Client: The target is an immunity protein 35 domain-containing protein from bacteria.

Target sequence: MEYEVAKQRVHKFINDRFDSDDELIIEDEGIIETDFGWVFPYDSKKFLESGELIYASVGNAPIIFDNRDESIHITGTAHDVDYYINQHQEYYNPQS

Starting antibody Fv, numbered sequentially along each chain: VH: EVQLVESGGGLIQPGGSLRLSCAASGFTFSKYHMSWVRQAPGKGLEWVSVIYAVGLTNYADSVKGRFTISRDNSKNTLYLQMSSLRAEDTAVYYCAREEMGHFDYWGQGTMVTVSS VL: DIQMTQSPFTLSASVGDRVTITCRASQSVYGFLNWYQQKPGKAPKLLIYAYSRLQSGVPSRFSGSESGTDFTLTISSLQPEDFATYYCQQATASGDTFGQGTKVEIK

This is the structural model for those sequences.
């Protein structure tokens, strides 16, 4: 799957899944490419466009998109993003 | 030691309201997603709602519009405000800590009975 | 929404038996399937996450496996403390869903 299509799928997913008053947008500058796909950080459009609350938006659990099977996974915030990438890489294996 | 203690359950009439609380200790509460999971008597587990660490929420369709999940990180407390209660909401309500989609610690539960 | 179907609903077994419980997803859950144990009057306890990984403190007689959309919890040698109800739970971003439960009873 192409990156832009995957990104669009994640954008739709976060806005369909989460009960938010604001549109949620992917933070382009924080996107991480991995061997299995991408990690997409996001926050509310209102906070991102205002600039004042962008620091308060840190801590949303970023979204893993696994391009091997087109799956979408919510991570956590108790650890650095690298921890969640490593956990996914080590334990998730769609071609077992 | 991670501990989660629910309170606020009781007997309520249909259409009534009730607020559940879950006191958390032994971990950095503000960094974890928290969920409510319920179990009707003699039945299985049903996920109810999640609040993510930064305050985004989600709800099961069966409770959407009637229940509101919230958290107070300064008090290490999770809440569930229930309104327009129905007989099918009768259950033990557990609070659970969530990370990467699994519930690694659970409270003992609090019973909510919705009956005339 | 993803449906999780457990089988059997009830299983009678003796101490020392090998016990197998199956959970079938209606569509792919991408290996994010968890198993919980619940004893009467107690809260559930996480046993296995990511279909095969044991939670800290869980005995090695518990194991999990996957074949397509079929997930299996195995207890290699049933102990008295293992008589309980077991639930699977899918944990994908498509939604959280529990199976109906499998009660393991003493024969």
């Amino acid at each position: 799957m192409e990156y832009e299509v995957a990104k669009q799928r994640v954008h739709k997913f976060i806005n369909d899944r989460f009960d938010s008053d604001d549109e949620l947008i992917i933070e382009d500058e924080g996107i991480i490419e991995t061997d299995f796909g991408w990690v997409f950080p996001y926050d509310s459009k209102k906070f991102l466009e205002s600039g004042e609350l962008i620091y308060a938006s840190v801590g949303n659990a970023p979204i893993i998109f696994d391009n091997r099977d087109e799956s979408i996974h919510i991570t956590g915030t108790a650890h650095d993003v690298d921890y969640y990438i490593n956990q996914h890489q080590e334990y998730y294996n769609p071609q077992s | 030691e991670v501990q989660l203690v629910e309170s606020g359950g009781g007997l309520i009439q249909p259409g009534g309201s009730l607020r559940l609380s879950c006191a958390a200790s032994g971990f950095t509460f503000s960094k974890y997603h928290m969920s409510w999971v319920r179990q009707a008597p003699g039945k299985g587990l049903e996920w109810v709602s999640v609040i993510y660490a930064v305050g985004l929420t989600n709800y099961a369709d069966s409770v959407k519009g009637r229940f509101t999940i919230s958290r107070d990180n300064s008090k290490n407390t999770l809440y569930l405000q229930m309104s327009s209660l129905r007989a099918e909401d009768t259950a033990v309500y557990y609070c659970a800590r969530e990370e990467m989609g699994h519930f690694d610690y659970w409270g003992q539960g609090t019973m909510v009975t919705v009956s005339s | 929404d993803i449906q999780m179907t457990q089988s059997p609903f009830t299983l009678s077994a003796s101490v020392g038996d090998r016990v197998t419980i199956t959970c079938r997803a209606s569509q792919s859950v991408y290996g994010f399937l968890n198993w919980y144990q619940q004893k009467p009057g107690k809260a559930p306890k996480l046993l296995i996450y990511a279909y095969s990984r044991l939670q800290s403190g869980v005995p090695s007689r518990f194991s999990g496996s996957e074949s397509g959309t079929d997930f299996t919890l195995t207890i290699s040698s049933l102990q008295p403390e293992d008589f309980a109800t077991y639930y699977c739970q899918q944990a994908t971003a498509s939604g959280d869903t529990f199976g109906q439960g499998t009660k393991v009873e003493i024969k």

Consultant: Every structure and change in binding discussed here is predicted, not measured.

Client: Determine whether predicted binding rises after H:histidine 33 to tyrosine, H:leucine 56 to phenylalanine and L:phenylalanine 32 to tyrosine, where H: and L: mark the heavy and light chains.

Consultant: No, it stays about flat, so the starting design remains the template, the best design so far. H:Phe56 keeps target Phe18 and Leu24 but trades Tyr42 for Ser20. H:Tyr33 hydrogen-bonds to the target backbone at Ala61 instead of Thr75. L:Tyr32 adds a bond to target His88, while H:Lys31 loses one to Ala78, so gains and losses may cancel.

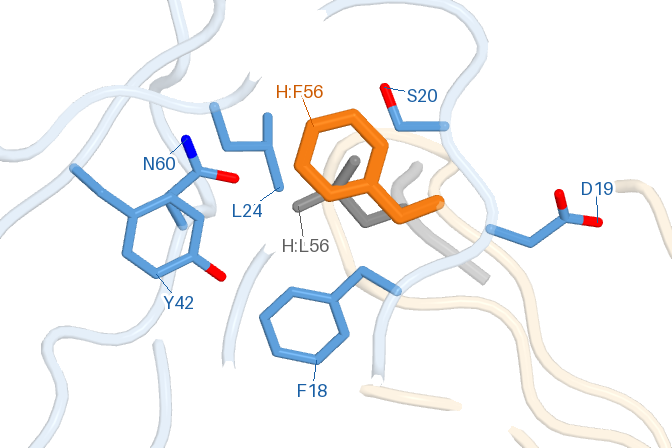
H:leucine 56 to phenylalanine, old side chain gray and new orange, with target residues including Phe18, Leu24 and Tyr42 in blue. Here and below, any dashes link polar atoms that lie close in one sampled model; some don't hold up in repeat predictions, and the text doesn't count them.

Client: Are H:leucine 56 to glutamine and L:alanine 93 to glutamine expected to make the binder stick better?

Consultant: No, predicted binding worsens. In the template, H:Leu56 rests against target Phe18, Leu24 and Tyr42, and L:Ala93 against Phe13 and Ile72. Polar glutamine may suit these greasy patches poorly, but the mutant cannot be placed reliably, so its contacts are unknown.

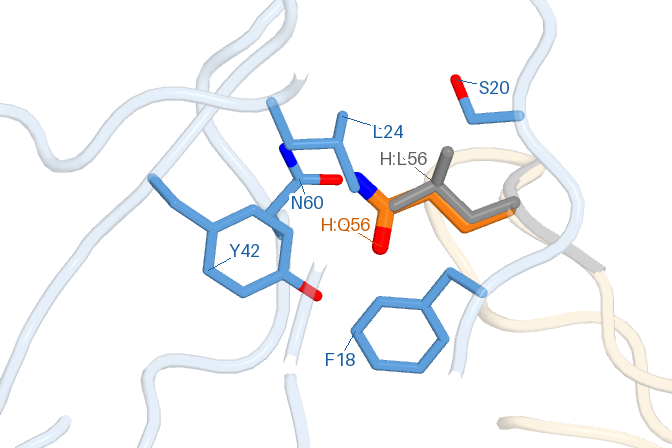
H:leucine 56 to glutamine, overlaid on the template's pose, near target Phe18, Leu24 and Tyr42.

Client: True or false: with H:tyrosine 52 to arginine and L:glycine 95 to phenylalanine, predicted binding is weaker than the template's.

Consultant: True, it is weaker. H:Tyr52 lies against target Phe18 and Ile74, an unpromising place for a charge, and L:Gly95 grazes target Arg17, where a ring might not fit. Without a trustworthy pose for the mutant, both explanations are guesses.

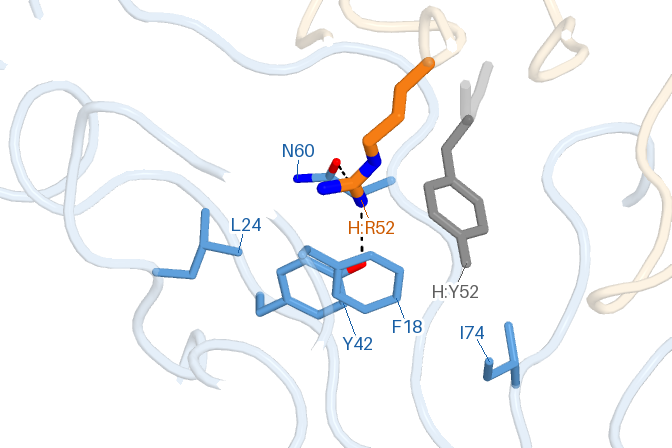
H:tyrosine 52 to arginine near target Phe18 and Ile74.

Client: Does computed binding rise after H:valine 54 to alanine and L:alanine 93 to proline?

Consultant: Yes, it rises greatly, and this mutant becomes the template. H:Ala54 keeps target Asn60 but releases Gly59, and L:Pro93 only skims Phe13 and Arg17, which alanine engaged more closely. L:Tyr51 gains target Tyr92 while L:Tyr30 leaves Asp69 and Ser71. These contacts do not explain so large a gain; proline may stiffen its loop helpfully.

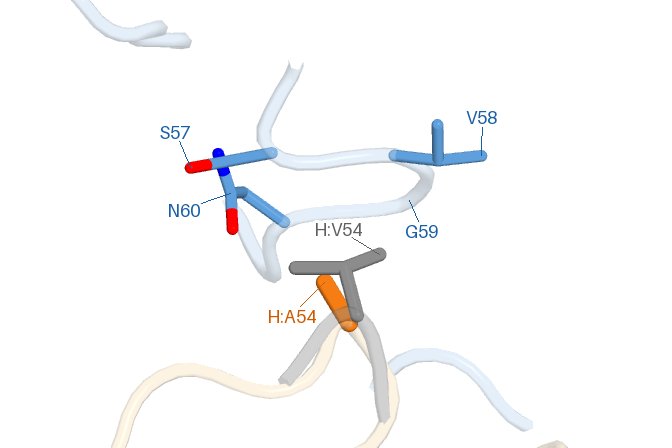
H:valine 54 to alanine beside target Gly59 and Asn60.

Client: In your view, do L:glycine 31 to leucine and L:aspartate 96 to asparagine improve predicted binding?

Consultant: No, they make it worse. L:Leu31 reaches target Tyr92 but gives up glycine's backbone hydrogen bond with Ile72, and neutral L:Asn96 loses the salt bridge to target Arg17. Either loss could outweigh the new packing.

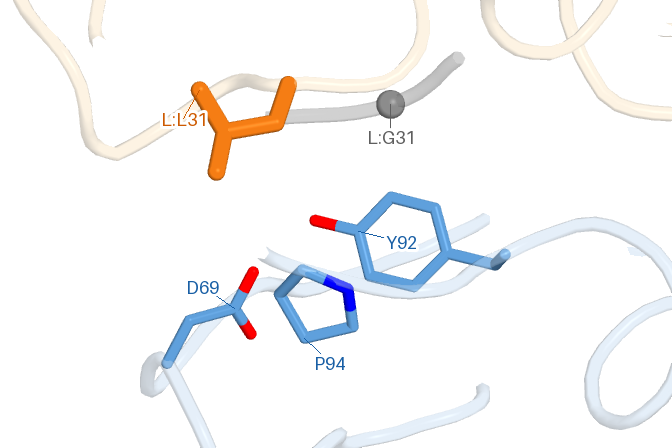
L:glycine 31 to leucine near target Tyr92 and Pro94, with the old binder overlaid on the new pose.

Client: True or false: the mutant with H:methionine 100 to alanine and L:arginine 53 to lysine is modelled to bind less tightly.

Consultant: True, far less tightly in the prediction. In the template, H:Met100 in CDR-H3 leans on target Tyr84 and Gln87, and L:Arg53 on Tyr91 of the same helix. Lysine preserves the charge whereas alanine removes most of a side chain, so I suspect the methionine edit, although no dependable pose confirms it.

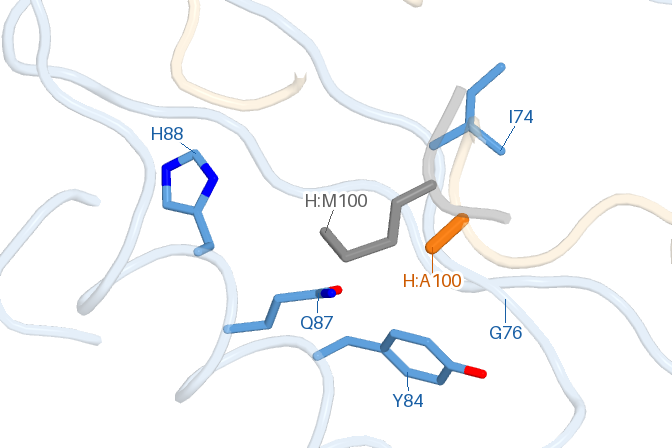
H:methionine 100 to alanine near target Tyr84, Gln87 and His88.

Client: Determine whether predicted binding rises after H:alanine 53 to serine, H:leucine 56 to proline and L:arginine 53 to valine.

Consultant: No, it falls. H:Ser53 gains a hydrogen bond to target Thr77, and L:Val53 still meets Tyr91. However, H:Pro56 loses target Tyr42 and hardly reaches Phe18, while H:Tyr52 parts from Ile74. Poorer coverage of this hydrophobic surface is the likely cost.

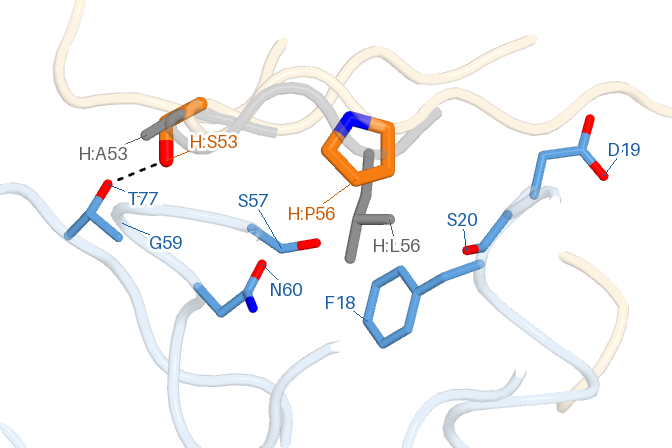
H:leucine 56 to proline and H:alanine 53 to serine near target Phe18, Asp19 and Thr77.

Client: Would H:leucine 56 to valine with L:tyrosine 51 to leucine be expected to tighten binding?

Consultant: No, predicted binding is much worse. The template's H:Leu56 contacts target Phe18 and Tyr42, and its L:Tyr51 contacts target Tyr92. Both replacements are hydrophobic but smaller and may fall short, though the mutant's placement is too uncertain to tell.

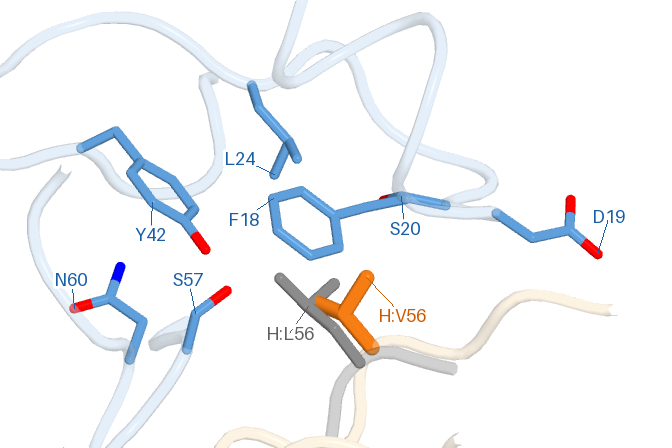
H:leucine 56 to valine near target Phe18, Leu24 and Tyr42.

Client: True or false: H:glutamate 99 to aspartate, H:histidine 102 to tyrosine and L:arginine 53 to lysine together weaken computed binding.

Consultant: False; the mutant is predicted to bind more tightly and becomes the template. H:Asp99 retains the hydrogen bond to target Tyr84, L:Lys53 adds one to Tyr91, and H:Tyr102, like the histidine, makes no lasting contact. H:Met100 gains target His88 and L:Phe32 gains Tyr91, suggesting a closer fit along the helix. The lysine's presence here also strengthens the suspicion against the earlier methionine edit.

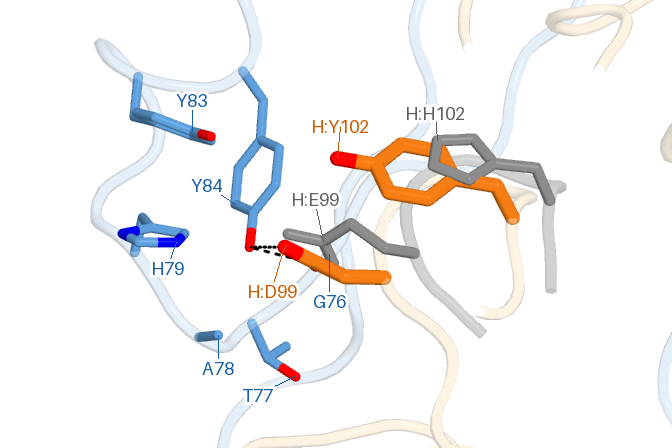
H:glutamate 99 to aspartate and H:histidine 102 to tyrosine near target His79, Tyr83 and Tyr84.

Client: Does predicted binding rise after L:valine 29 to threonine, L:tyrosine 51 to methionine and L:aspartate 96 to leucine?

Consultant: Yes, it rises, and all three edits enter the template. L:Met51 keeps the contact with target Tyr92, and L:Thr29 stays at the fringe. L:Asp96 no longer has its salt bridge by this stage, so leucine sacrifices no stable contact. The L:Gly95 backbone gains a bond to target Arg17, but bonds to target His73 and Tyr91 disappear, leaving the improvement unexplained.

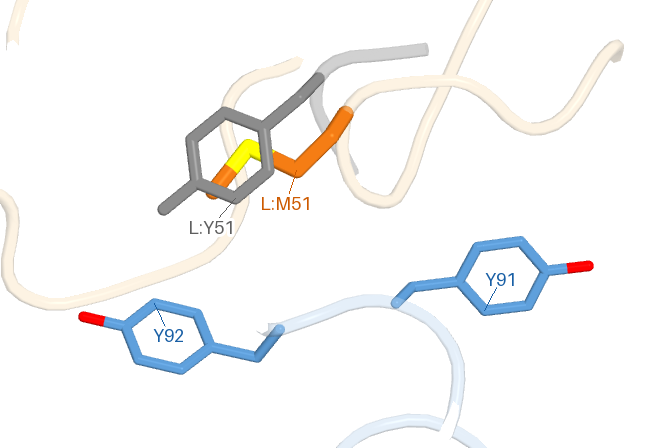
L:tyrosine 51 to methionine beside target Tyr91 and Tyr92.

Client: Do H:alanine 53 to glycine, H:aspartate 99 to leucine and L:tyrosine 30 to isoleucine make the modelled binder stick better?

Consultant: No, predicted binding drops sharply. Leucine cannot reproduce the side-chain hydrogen bond from H:Asp99 to target Tyr84, and glycine removes the H:Ala53 methyl lying against Thr77. L:Tyr30 only brushes the target in the template. No convincing pose emerges, so the blame remains uncertain.

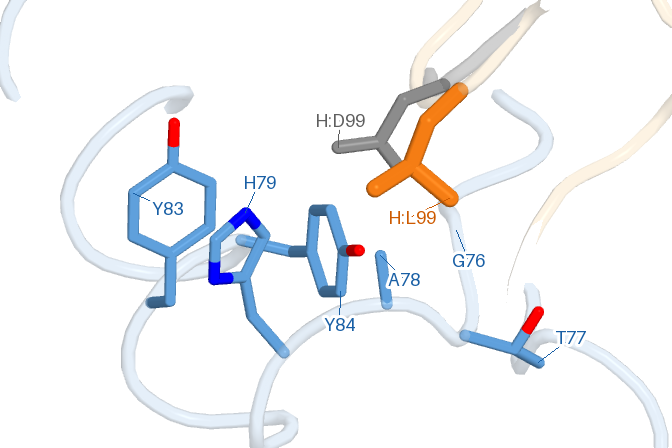
H:aspartate 99 to leucine, overlaid on the template's pose, near target His79 and Tyr84.

Client: True or false: H:lysine 31 to leucine, H:leucine 56 to serine and L:glycine 95 to tryptophan give weaker predicted binding than the template.

Consultant: True, much weaker. H:Ser56 keeps target Phe18 but loses Leu24 and Tyr42, and neighbouring H:Thr57 loses its backbone bond with Asp19. The backbone bonds of H:Lys31 to target Ala78 and L:Gly95 to Arg17 also go. Serine is probably too small and polar here, though any of the edits may contribute.

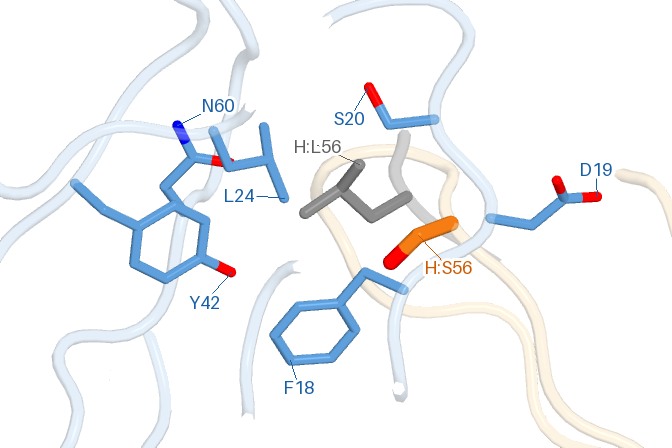
H:leucine 56 to serine near target Phe18, Asp19, Leu24 and Tyr42.

Client: Determine whether computed binding rises after H:serine 30 to tyrosine, H:leucine 56 to valine and L:tyrosine 30 to glycine.

Consultant: No, it falls steeply. H:Tyr30 finds no stable partner, and although L:Gly30 gains a backbone bond to target His73, L:Gly95 loses its bond to Arg17. H:Val56 touches target Phe18 but misses Leu24 and Tyr42, suggesting that this position needs reach as well as hydrophobicity.

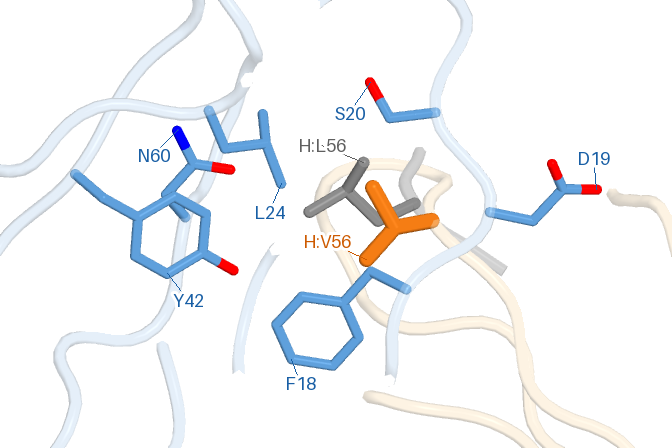
H:leucine 56 to valine beside target Phe18, Leu24 and Tyr42.

Client: What about L:tyrosine 30 to tryptophan, L:phenylalanine 32 to tryptophan and L:proline 93 to lysine: is the binder expected to hold better?

Consultant: No, predicted binding stays roughly where it is, and the template stands. L:Trp30 settles against target Ser71 and Ile72, while L:Trp32 keeps Gln87 and Tyr91 but loses Tyr92. L:Lys93 preserves the bond to target Arg17, which uses the binder's backbone and so may tolerate different side chains.

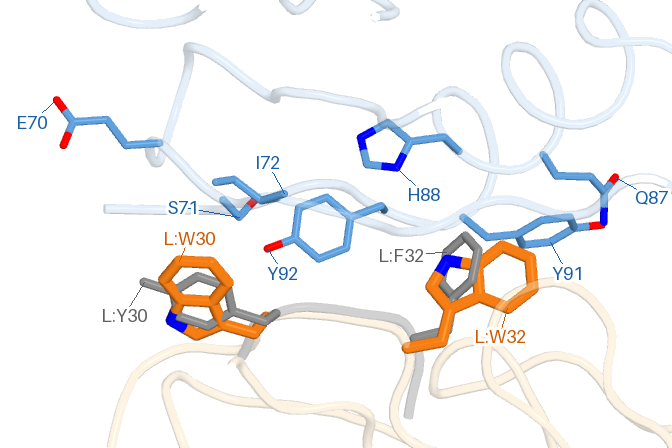
L:phenylalanine 32 to tryptophan and L:tyrosine 30 to tryptophan near target Ser71, Ile72, Tyr91 and Tyr92.

Client: True or false: the mutant with H:asparagine 58 to tryptophan and L:glycine 31 to tyrosine is predicted to bind less tightly.

Consultant: False; predicted binding is tighter, and both edits are kept. Two residues that scarcely reach the target give way to rings: H:Trp58 lies against target Arg17 and Ile74, while L:Tyr31 covers Ser71 and His73 and hydrogen-bonds to the Ile72 backbone. L:Tyr30 now engages target Tyr92 and Asn93, though L:Met51 leaves Tyr92. Filling unused space plausibly helps, but the two edits cannot be credited separately.

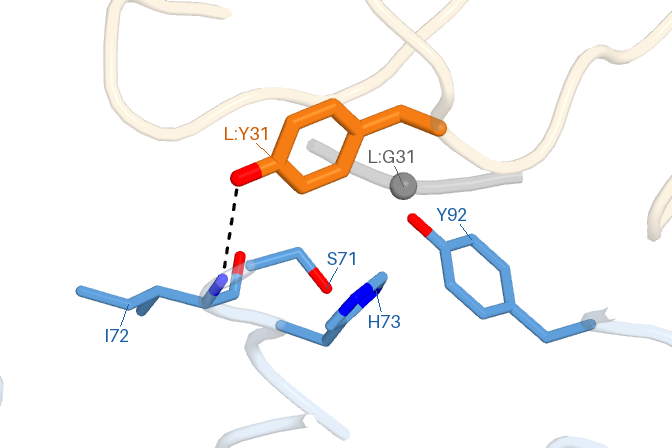
L:glycine 31 to tyrosine near target Ser71, Ile72 and His73.

Client: Which design is best overall?

Consultant: That mutant, whose modelled interface is confident and whose predicted binding is far better than the starting design's. It carries H:Ala54, H:Trp58, H:Asp99 and H:Tyr102, with L:Thr29, L:Tyr31, L:Met51, L:Lys53, L:Pro93 and L:Leu96.

Its sequence: VH: EVQLVESGGGLIQPGGSLRLSCAASGFTFSKYHMSWVRQAPGKGLEWVSVIYAAGLTWYADSVKGRFTISRDNSKNTLYLQMSSLRAEDTAVYYCAREDMGYFDYWGQGTMVTVSS VL: DIQMTQSPFTLSASVGDRVTITCRASQSTYYFLNWYQQKPGKAPKLLIYAMSKLQSGVPSRFSGSESGTDFTLTISSLQPEDFATYYCQQATPSGLTFGQGTKVEIK

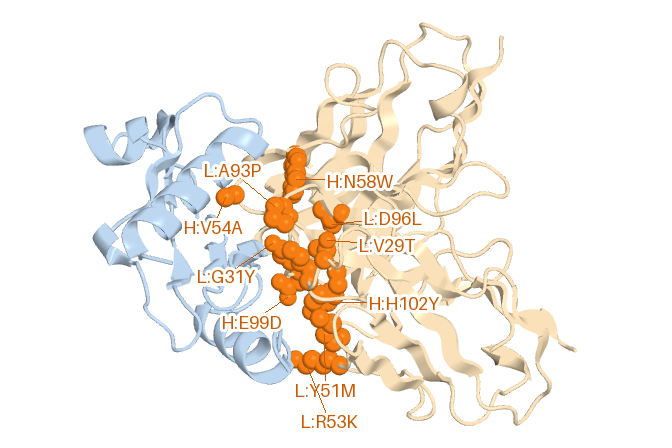
The final complex, target pale blue and binder pale orange, with side chains that differ from the start as orange spheres.

Client: What does this target want from a binder?

Consultant: Since the edits come in groups, each preference is an inference. The predictions favor a sizeable hydrophobic side chain, as in H:Leu56, against target Phe18, Leu24 and Tyr42; phenylalanine appears tolerable too. Nearby, they favor aromatic H:Tyr52 and H:Trp58 around target Ile74.

Along the target helix from Tyr84 to Tyr91, they favor a hydrogen-bond acceptor such as H:Asp99, the long nonpolar H:Met100, and packing from L:Phe32 and L:Lys53. Aromatic L:Tyr31 covers the target strand at Ser71 and His73, while L:Tyr30 meets Tyr92. Small H:Ala54 and rigid L:Pro93 are favored as a pair, and backbone hydrogen bonds to target Arg17, Asp19, Thr77 and Ala78 look worth preserving.

The predictions disfavor mutants that make H:Leu56 shorter or polar, truncate H:Met100, make H:Asp99 nonpolar, replace H:Tyr52 with arginine or put a bulky ring in place of L:Gly95.